An antibody Fv against the RimM PRC barrel domain

A glutamate in one strand of this site offered a binder several things at once: a charge to pair with, a side chain to lie against and a backbone free to form hydrogen bonds. It belonged to the ribosome maturation factor RimM PRC barrel domain-containing protein of unclassified Lachnospiraceae. The structures and binding effects described here, however plausible, were computed and never measured.

Target sequence: MIGMHVFTEDGTEFGTLRDVLETGANDVYIIDTTDGKEVLVPAIKQCILNVDIEEQKMTIHLLEGLV

Starting Fv: VH: EVQLVESGGGLVRPGRSLRLSCTVSGFTFSLESMSWVRQAPGKGLEWISFIRRKRNGYTKEYAASVKGRFTISRDDSKNIAYLQMNSLKTEDTAVYYCTRTLSVIFFGRQLFFIDVWGQGTTVTVSS VL: DIQMTQSPSSLSASVGDRVTITCRTSQDISTLLAWYQQKPGKAPKLLIFDAAILMTGVPSRFSGSGSGTVFTLTISSLQPEDFAAYYCQQEKELPLTFGQGTRLEIK

The predicted pose of the binder on its target:
């Protein structure tokens, strides 16, 4: 999963999955955004819509206020 | 496995210099930001310096207690972070920890925290 | 700079006790607070970030709460291996600042 290209659900490139921060509940993805920021996204069904291993793509839904 | 291994500590006289190294393994060093944190004997933790990753311009930050005397740097090709400590004082005596420091946005708020610590190297500044 | 004050500075308790450590900040930091545990002779270890998010491998007896200027770390049933120093750290801005620490002794 590390190195996957991350897109929002409208197809806009958001960034690259840099790392996974493991927690006691759900994991948190660390994403290097296209504009040089580092964003934490919870690894929950509301946020992670699809993971395509073959294409190395992840589709996310940005919850209000997530960025 | 993620590791940070500090080296270069020792006993030095006041006014002298010492260079600490932090050898990094188990993650892609060039994508991460690093701090040095120290702990004087029997005392608490003091953050002293931070260096951002290449993508964020290798920008550097210092605590007032060390600014102008200490220089943080990194060599991404060697997976090493450095702390050059000049004009050492007795109050610089401490265990020095190399750290991986996350500088991230979570729900629109910028936050800084340390997810990986080295085991530390001891610096003693004594006459 | 944001000043951090922990209370108590030291504490003795028995195995099985509920222990609470308080961290107060000089300004509102929302939930931007981390907790670290440091066992004698060892490096600190991250327990909690963003006030309440527990790192993997940290026992569930540890919990964090609070927002604004007052935060707590709670150990619900103290175990012998919890003998350590505990530090809060504000995550909001540089310079990073820590509480002075709380030394927990188990009897």
């Amino acid at each position: 999963m590390i190195g996957m290209h991350v897109f929002t659900e409208d197809g806009t490139e958001f960034g690259t999955l840099r790392d996974v921060l493991e927690t006691g509940a759900n994991d948190v993805y660390i994403i290097d955004t296209t504009d040089g920021k580092e964003v934490l996204v919870p690894a929950i069904k509301q946020c992670i819509l699809n993971v395509d291993i073959e294409e190395q793509k992840m589709t996310i839904h940005l919850l209000e206020g997530l960025v | 496995e993620v590791q940070l291994v500090e080296s270069g500590g020792g006993l030095v006289r006041p006014g002298r210099s010492l260079r600490l190294s932090c050898t990094v393994s188990g993650f892609t060093f060039s994508l991460e930001s690093m701090s040095w944190v120290r702990q004087a004997p029997g005392k608490g933790l003091e953050w002293i310096s931070f260096i951002r990753r290449k993508r964020n311009g290798y920008t550097k930050e210092y605590a007032a207690s060390v600014k102008g005397r200490f220089t943080i740097s990194r060599d991404d090709s060697k997976n090493i972070a450095y702390l050059q400590m000049n004009s050492l004082k007795t109050e610089d005596t401490a265990v020095y920890y190399c750290t991986r420091t996350l500088s991230v946005i979570f729900f629109g708020r910028q936050l800084f925290f340390i997810d990986v610590w080295g085991q530390g190297t001891t610096v003693t500044v004594s006459s | 700079d944001i000043q951090m004050t922990q209370s108590p500075s030291s504490l003795s308790a028995s195995v099985g006790d509920r222990v609470t450590i308080t961290c107060r900040t000089s300004q509102d930091i929302s939930t931007l607070l981390a907790w670290y545990q440091q066992k004698p002779g060892k490096a600190p270890k991250l327990l909690i970030f963003d006030a309440a998010i527990l790192m993997t491998g940290v026992p569930s007896r540890f919990s964090g709460s609070g927002s604004g200027t007052v935060f707590t770390l709670t150990i619900s049933s103290l175990q012998p291996e919890d003998f350590a120093a505990y530090y809060c750290q504000q995550e909001k801005e540089l310079p990073l600042t820590f509480g002075q620490g709380t030394r927990l002794e188990i009897k």

Numbering runs sequentially along each chain. Binder residues are marked VH or VL, and unmarked residues are the target's. In the starting design, CDR-H3 paired its backbone with that glutamate, Glu38, and with Leu40, then reached Leu63 and Leu66. CDR-H1 met Arg18, CDR-H2 faced Asp32 and Glu38, and CDR-L2 followed Glu22 to Gly24.

The first variant, VH R100G, removed a CDR-H3 arginine that only grazed Asp19. With it installed, the Fv was predicted to be a far inferior binder. The glycine made no lasting contact, and the antibody adopted a different pose. The arginine may have braced the loop or complemented the nearby negative charge.

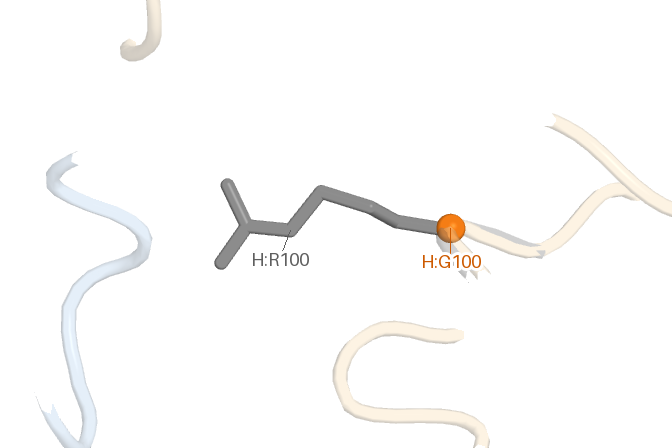
VH R100G, with the old binder laid onto the new pose, the old side chain gray and the new residue orange; target residues, blue in close-ups, are too distant to be drawn here. The close-ups each come from a single predicted structure, whose polar contacts are dashed; only those that persist from model to model count as bonds in the text.

VL M55S replaced a methionine resting against Leu21. Its computed effect was to weaken binding. The serine merely brushed Glu22 to Gly24. VH Leu102 gained contact with Leu21, but VL Phe49 lost it and VL Thr56 left Thr23. A larger nonpolar side chain probably supported these VL neighbors.

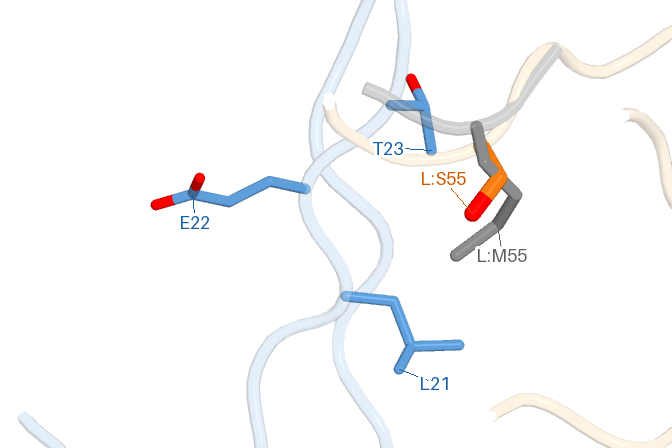
VL M55S beside Leu21, Glu22 and Thr23.

VH N56Y, R100H and I105F came together. The asparagine had hydrogen-bonded to the Gly36 backbone, the arginine had grazed Asp19, and the isoleucine had lain against Lys37. The model suggested lower affinity than before. The tyrosine added a hydrogen bond to Glu38 and the phenylalanine reached Val39, but the histidine held nothing and VH Gly108 lost its backbone bond to Leu66. Losing the arginine again was a plausible cause, though not an isolated one.

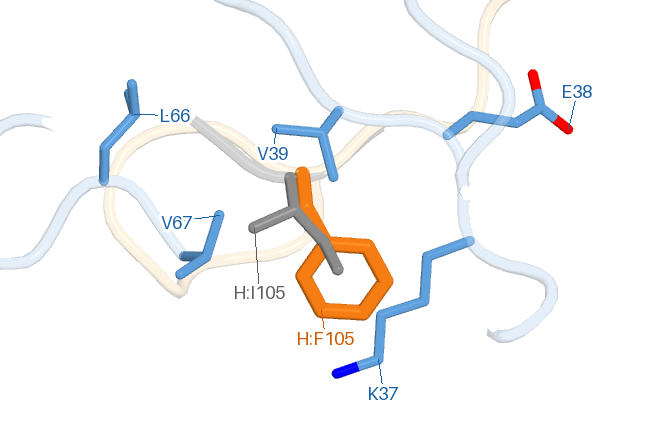
VH I105F with Lys37, Glu38, Val39, Leu66 and Val67.

VH R53Q altered an arginine that formed salt bridges with Asp32 and Glu38 but sat near the like charge of Arg18. Predicted affinity came out about even with the working design. The glutamine hydrogen-bonded to Glu38, while VH Arg55 took over the bridge to Asp32. That substitution, with relief of the repulsion, may have offset the loss.

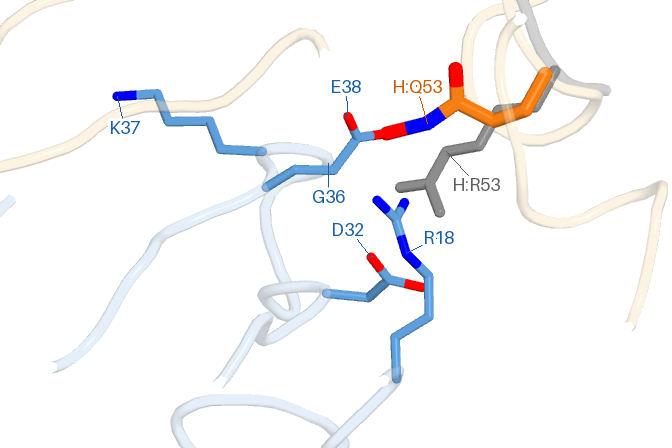
VH R53Q among Arg18, Asp32 and Glu38.

VL I53L, L54Y and T56Y changed residues that had respectively touched Thr23, bonded to the Gly24 backbone, and lain along Glu22 and Thr23. The variant was expected to bind about as well as the working design. The leucine lost Thr23, while both tyrosines kept their backbone bonds and VL Tyr54 settled against Gly24. Reliance on main-chain bonding could explain this tolerance.

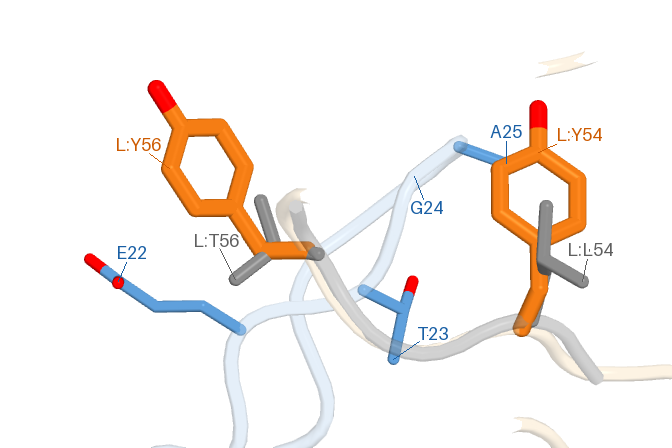
VL T56Y and L54Y along Glu22 to Ala25.

VH L102Y, F107N and F113S replaced the leucine against Ile30, the phenylalanine against Pro42, Leu63 and Leu66, and the phenylalanine against Leu21. With these installed, the Fv was modelled as a much poorer binder. It could not be placed reliably, so its contacts were unknown. Exchanging aromatic rings for small polar groups probably stripped away hydrophobic anchoring.

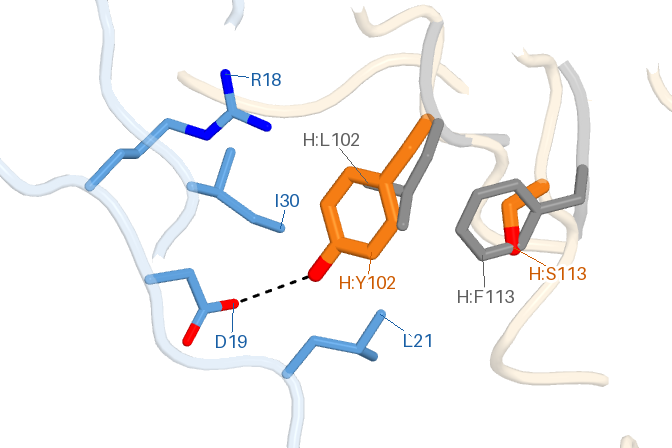
VH L102Y and F113S near Arg18, Asp19, Leu21 and Ile30.

VH F107W changed only the phenylalanine that met Pro42, Leu63 and Leu66. Its predicted effect was to strengthen binding, and the variant became the working design. The tryptophan gave up Pro42 but covered Leu63, Gly65 and Leu66, keeping the backbone bond to Leu66. Its broader ring probably fitted this nonpolar loop more fully.

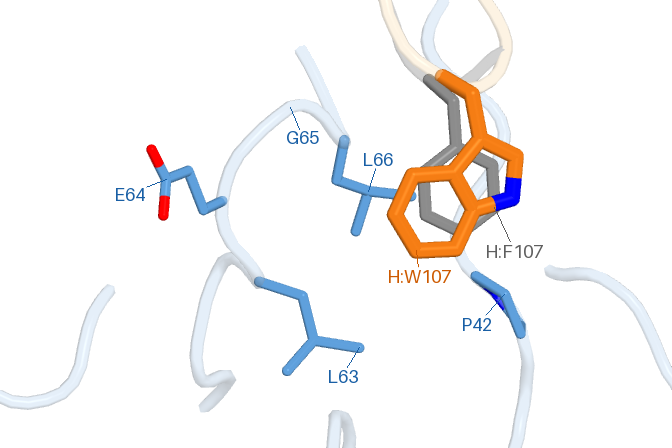
VH F107W with Pro42 and Leu63 to Leu66.

VH L31I, L102Y and I105V altered side chains touching Arg18, Ile30 and Lys37, respectively. The model put affinity lower than before. Contacts with Arg18 and Ile30 persisted, but the shorter valine no longer reached Lys37. That loss or the tyrosine's added bulk could have been responsible.

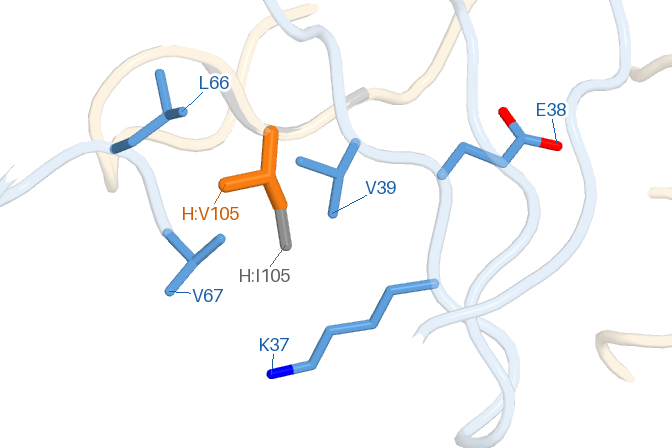
VH I105V near Lys37, Glu38 and Val39.

VH S103D, I105Y and W107F replaced a serine skimming Glu38, the isoleucine against Lys37 and the new tryptophan on the Leu63 loop. Computed affinity fell behind that of the working design. The tyrosine kept Lys37, but the phenylalanine lacked the backbone bond to Leu66, and VH Leu102 left Ile30. Reversing the earlier gain probably hurt, as might placing an aspartate near Glu38.

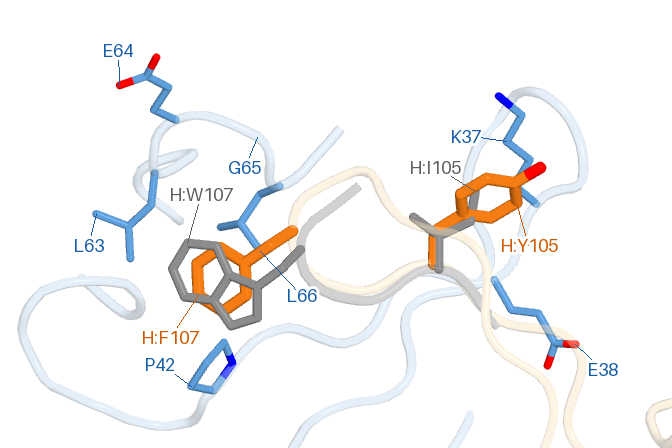
VH W107F and I105Y with Lys37, Glu38, Pro42 and Leu63 to Leu66.

VL L54A and T56L changed the residues bonded to the backbones of Gly24 and Glu22, the threonine also touching Glu22 and Thr23. The variant was predicted to bind more avidly than the working design, and both mutations were carried forward. The contacts stayed the same and did not explain the gain.

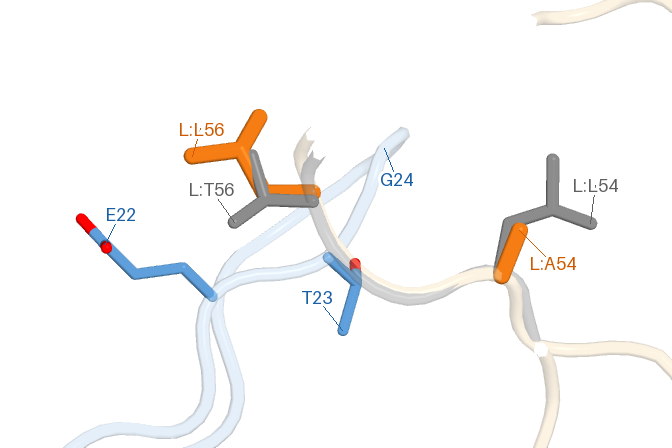
VL T56L and L54A beside Glu22, Thr23 and Gly24.

VH R55L, T101Q and V104A replaced an arginine bonded to the Thr33 and Thr34 backbones, a threonine without lasting contact, and a valine against Glu38 and Leu40. With these installed, the Fv was expected to be a roughly equivalent binder. Neither the leucine nor the glutamine engaged the target, while the alanine retained both partners. The arginine's bonds seemed dispensable, and a methyl group sufficient at VH 104.

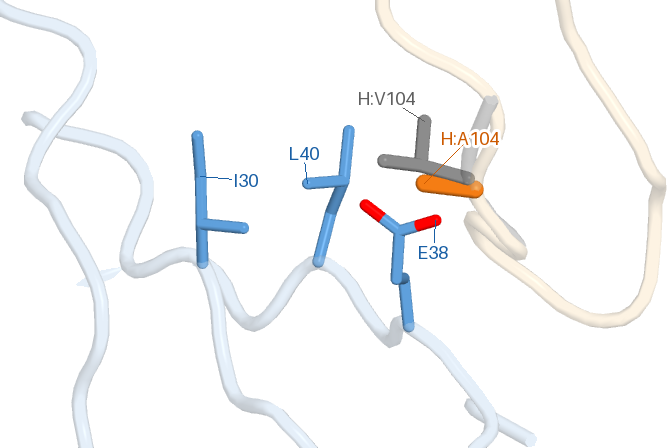
VH V104A with Ile30, Glu38 and Leu40.

VH S33H and V104A were combined with VL M55L. The serine had made no lasting contact, the valine had met Glu38 and Leu40, and the methionine by now only brushed Leu21 to Gly24. Their modelled effect was to strengthen binding, and all three entered the working design. The histidine lay against Glu38 and hydrogen-bonded to it, the alanine kept its partners, and VH Leu102 shifted from Leu21 to Leu40. The VL leucine made only glancing contact. The histidine offered the clearest explanation, but was never tested alone.

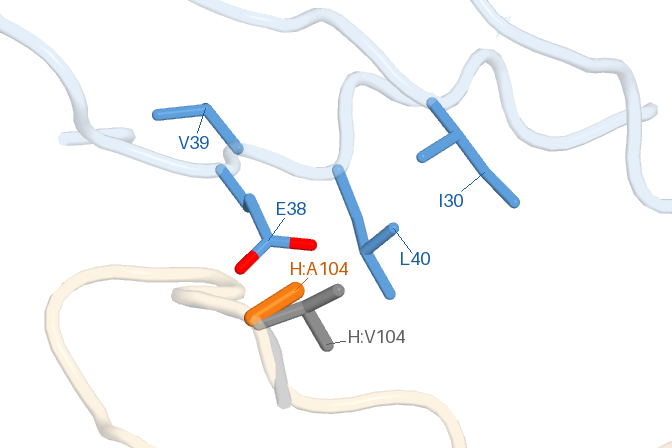
VH V104A with Ile30, Glu38, Val39 and Leu40.

VH L31D put a negative charge in place of the leucine against Arg18. The model left affinity about where it was. The aspartate touched Arg18 without forming a salt bridge, while VH Arg100 lost a bridge it had acquired with Asp19. Proximity to an opposite charge was apparently not enough.

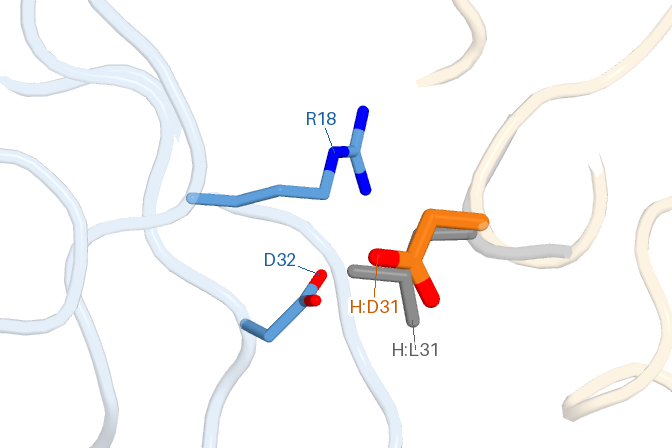
VH L31D near Arg18 and Asp32.

VH Y58G removed a tyrosine with no lasting target contact, and VL L56T reverted the leucine along Glu22 and Thr23. Predicted affinity came out about level with the working design. The glycine stayed clear of the target, and the threonine added hydrogen bonds to the Glu22 and Thr23 backbones. Polar bonding perhaps made up for lost nonpolar surface.

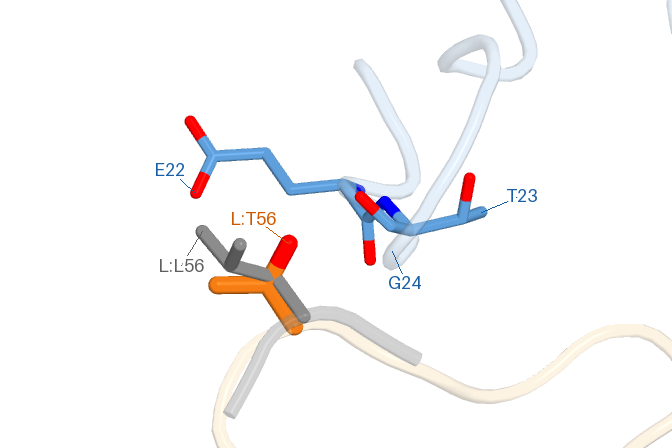
VL L56T beside Glu22, Thr23 and Gly24.

VH A104F enlarged the alanine against Glu38 and Leu40, accompanied by the same VL L56T reversion beside Glu22 and Thr23. The variant was expected to bind far less avidly than the working design. The phenylalanine reached Ile30, but VH Leu102 lost both Ile30 and Leu40. Since the threonine had just been tolerated and kept its place, crowding by the ring was the likelier cause.

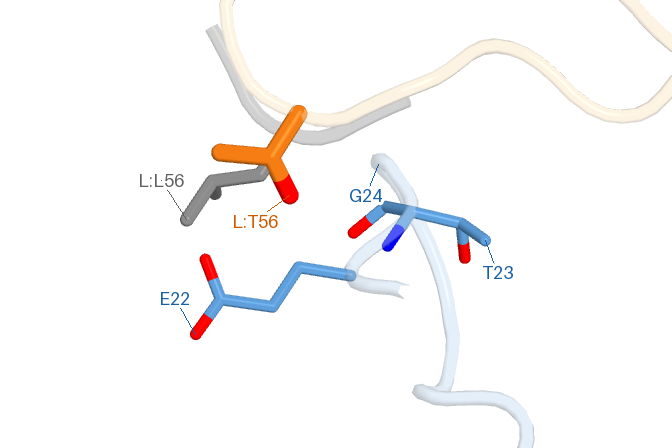
VL L56T with Glu22, Thr23 and Gly24.

VH F106S, VL F49V and VL I53F changed residues lying against Leu40, Leu21 and Thr23, respectively. With these installed, the Fv was predicted to be a far weaker binder. The serine still touched Leu40, but the valine scarcely reached Leu21, and the new phenylalanine only skimmed Ala25. VH Phe113 also left Leu21, and VH Arg53 lost its bridge to Glu38. Thinner aromatic cover over the target's leucines probably contributed, although VL Leu55 and VH Leu111 moved in on them.

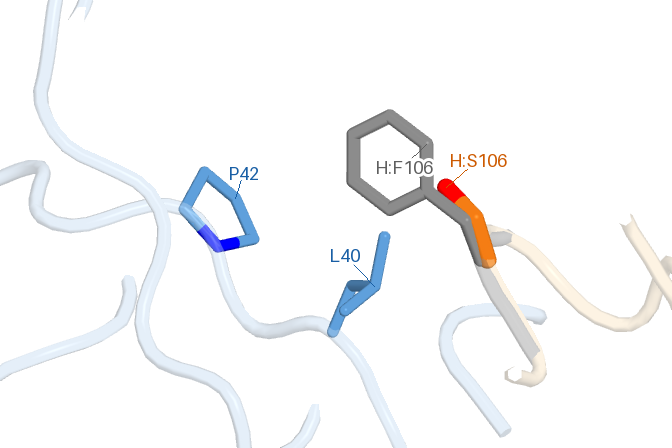
VH F106S beside Leu40 and Pro42.

The best design overall carried VH S33H, V104A and F107W with VL L54A, M55L and T56L. It was predicted to bind far better than the starting Fv, with a confidently modelled interface.

Final Fv: VH: EVQLVESGGGLVRPGRSLRLSCTVSGFTFSLEHMSWVRQAPGKGLEWISFIRRKRNGYTKEYAASVKGRFTISRDDSKNIAYLQMNSLKTEDTAVYYCTRTLSAIFWGRQLFFIDVWGQGTTVTVSS VL: DIQMTQSPSSLSASVGDRVTITCRTSQDISTLLAWYQQKPGKAPKLLIFDAAIALLGVPSRFSGSGSGTVFTLTISSLQPEDFAAYYCQQEKELPLTFGQGTRLEIK

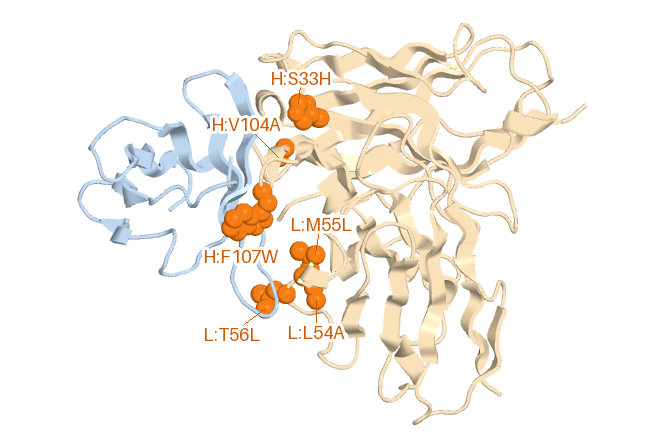
The final complex, with the target pale blue, the binder pale orange and side chains that differ from the start as orange spheres.

The predictions favored backbone pairing with Glu38, Leu40 and the Glu22 and Leu66 loops, surrounded by well-fitted nonpolar side chains. The clearest preferences were tryptophan at VH 107, over Leu63 and Leu66, and arginine at VH 100, near Asp19. Evidence from combined mutations supported alanine or valine at VH 104, leucine at VH 102 against Ile30, and aromatic rings at VH 106, VH 113 and VL 49 over Leu40 and Leu21. Glu38 appeared to suit hydrogen-bonding partners, such as histidine at VH 33 and arginine or glutamine at VH 53. VL 55 favored methionine or leucine, while VL 56 accepted varied side chains.

The predictions argued against glycine at VH 100, serine at VL 55 and, less directly, a bulky ring at VH 104 or small replacements for the aromatic anchors. An added contact was of little apparent use when it displaced a neighbor's.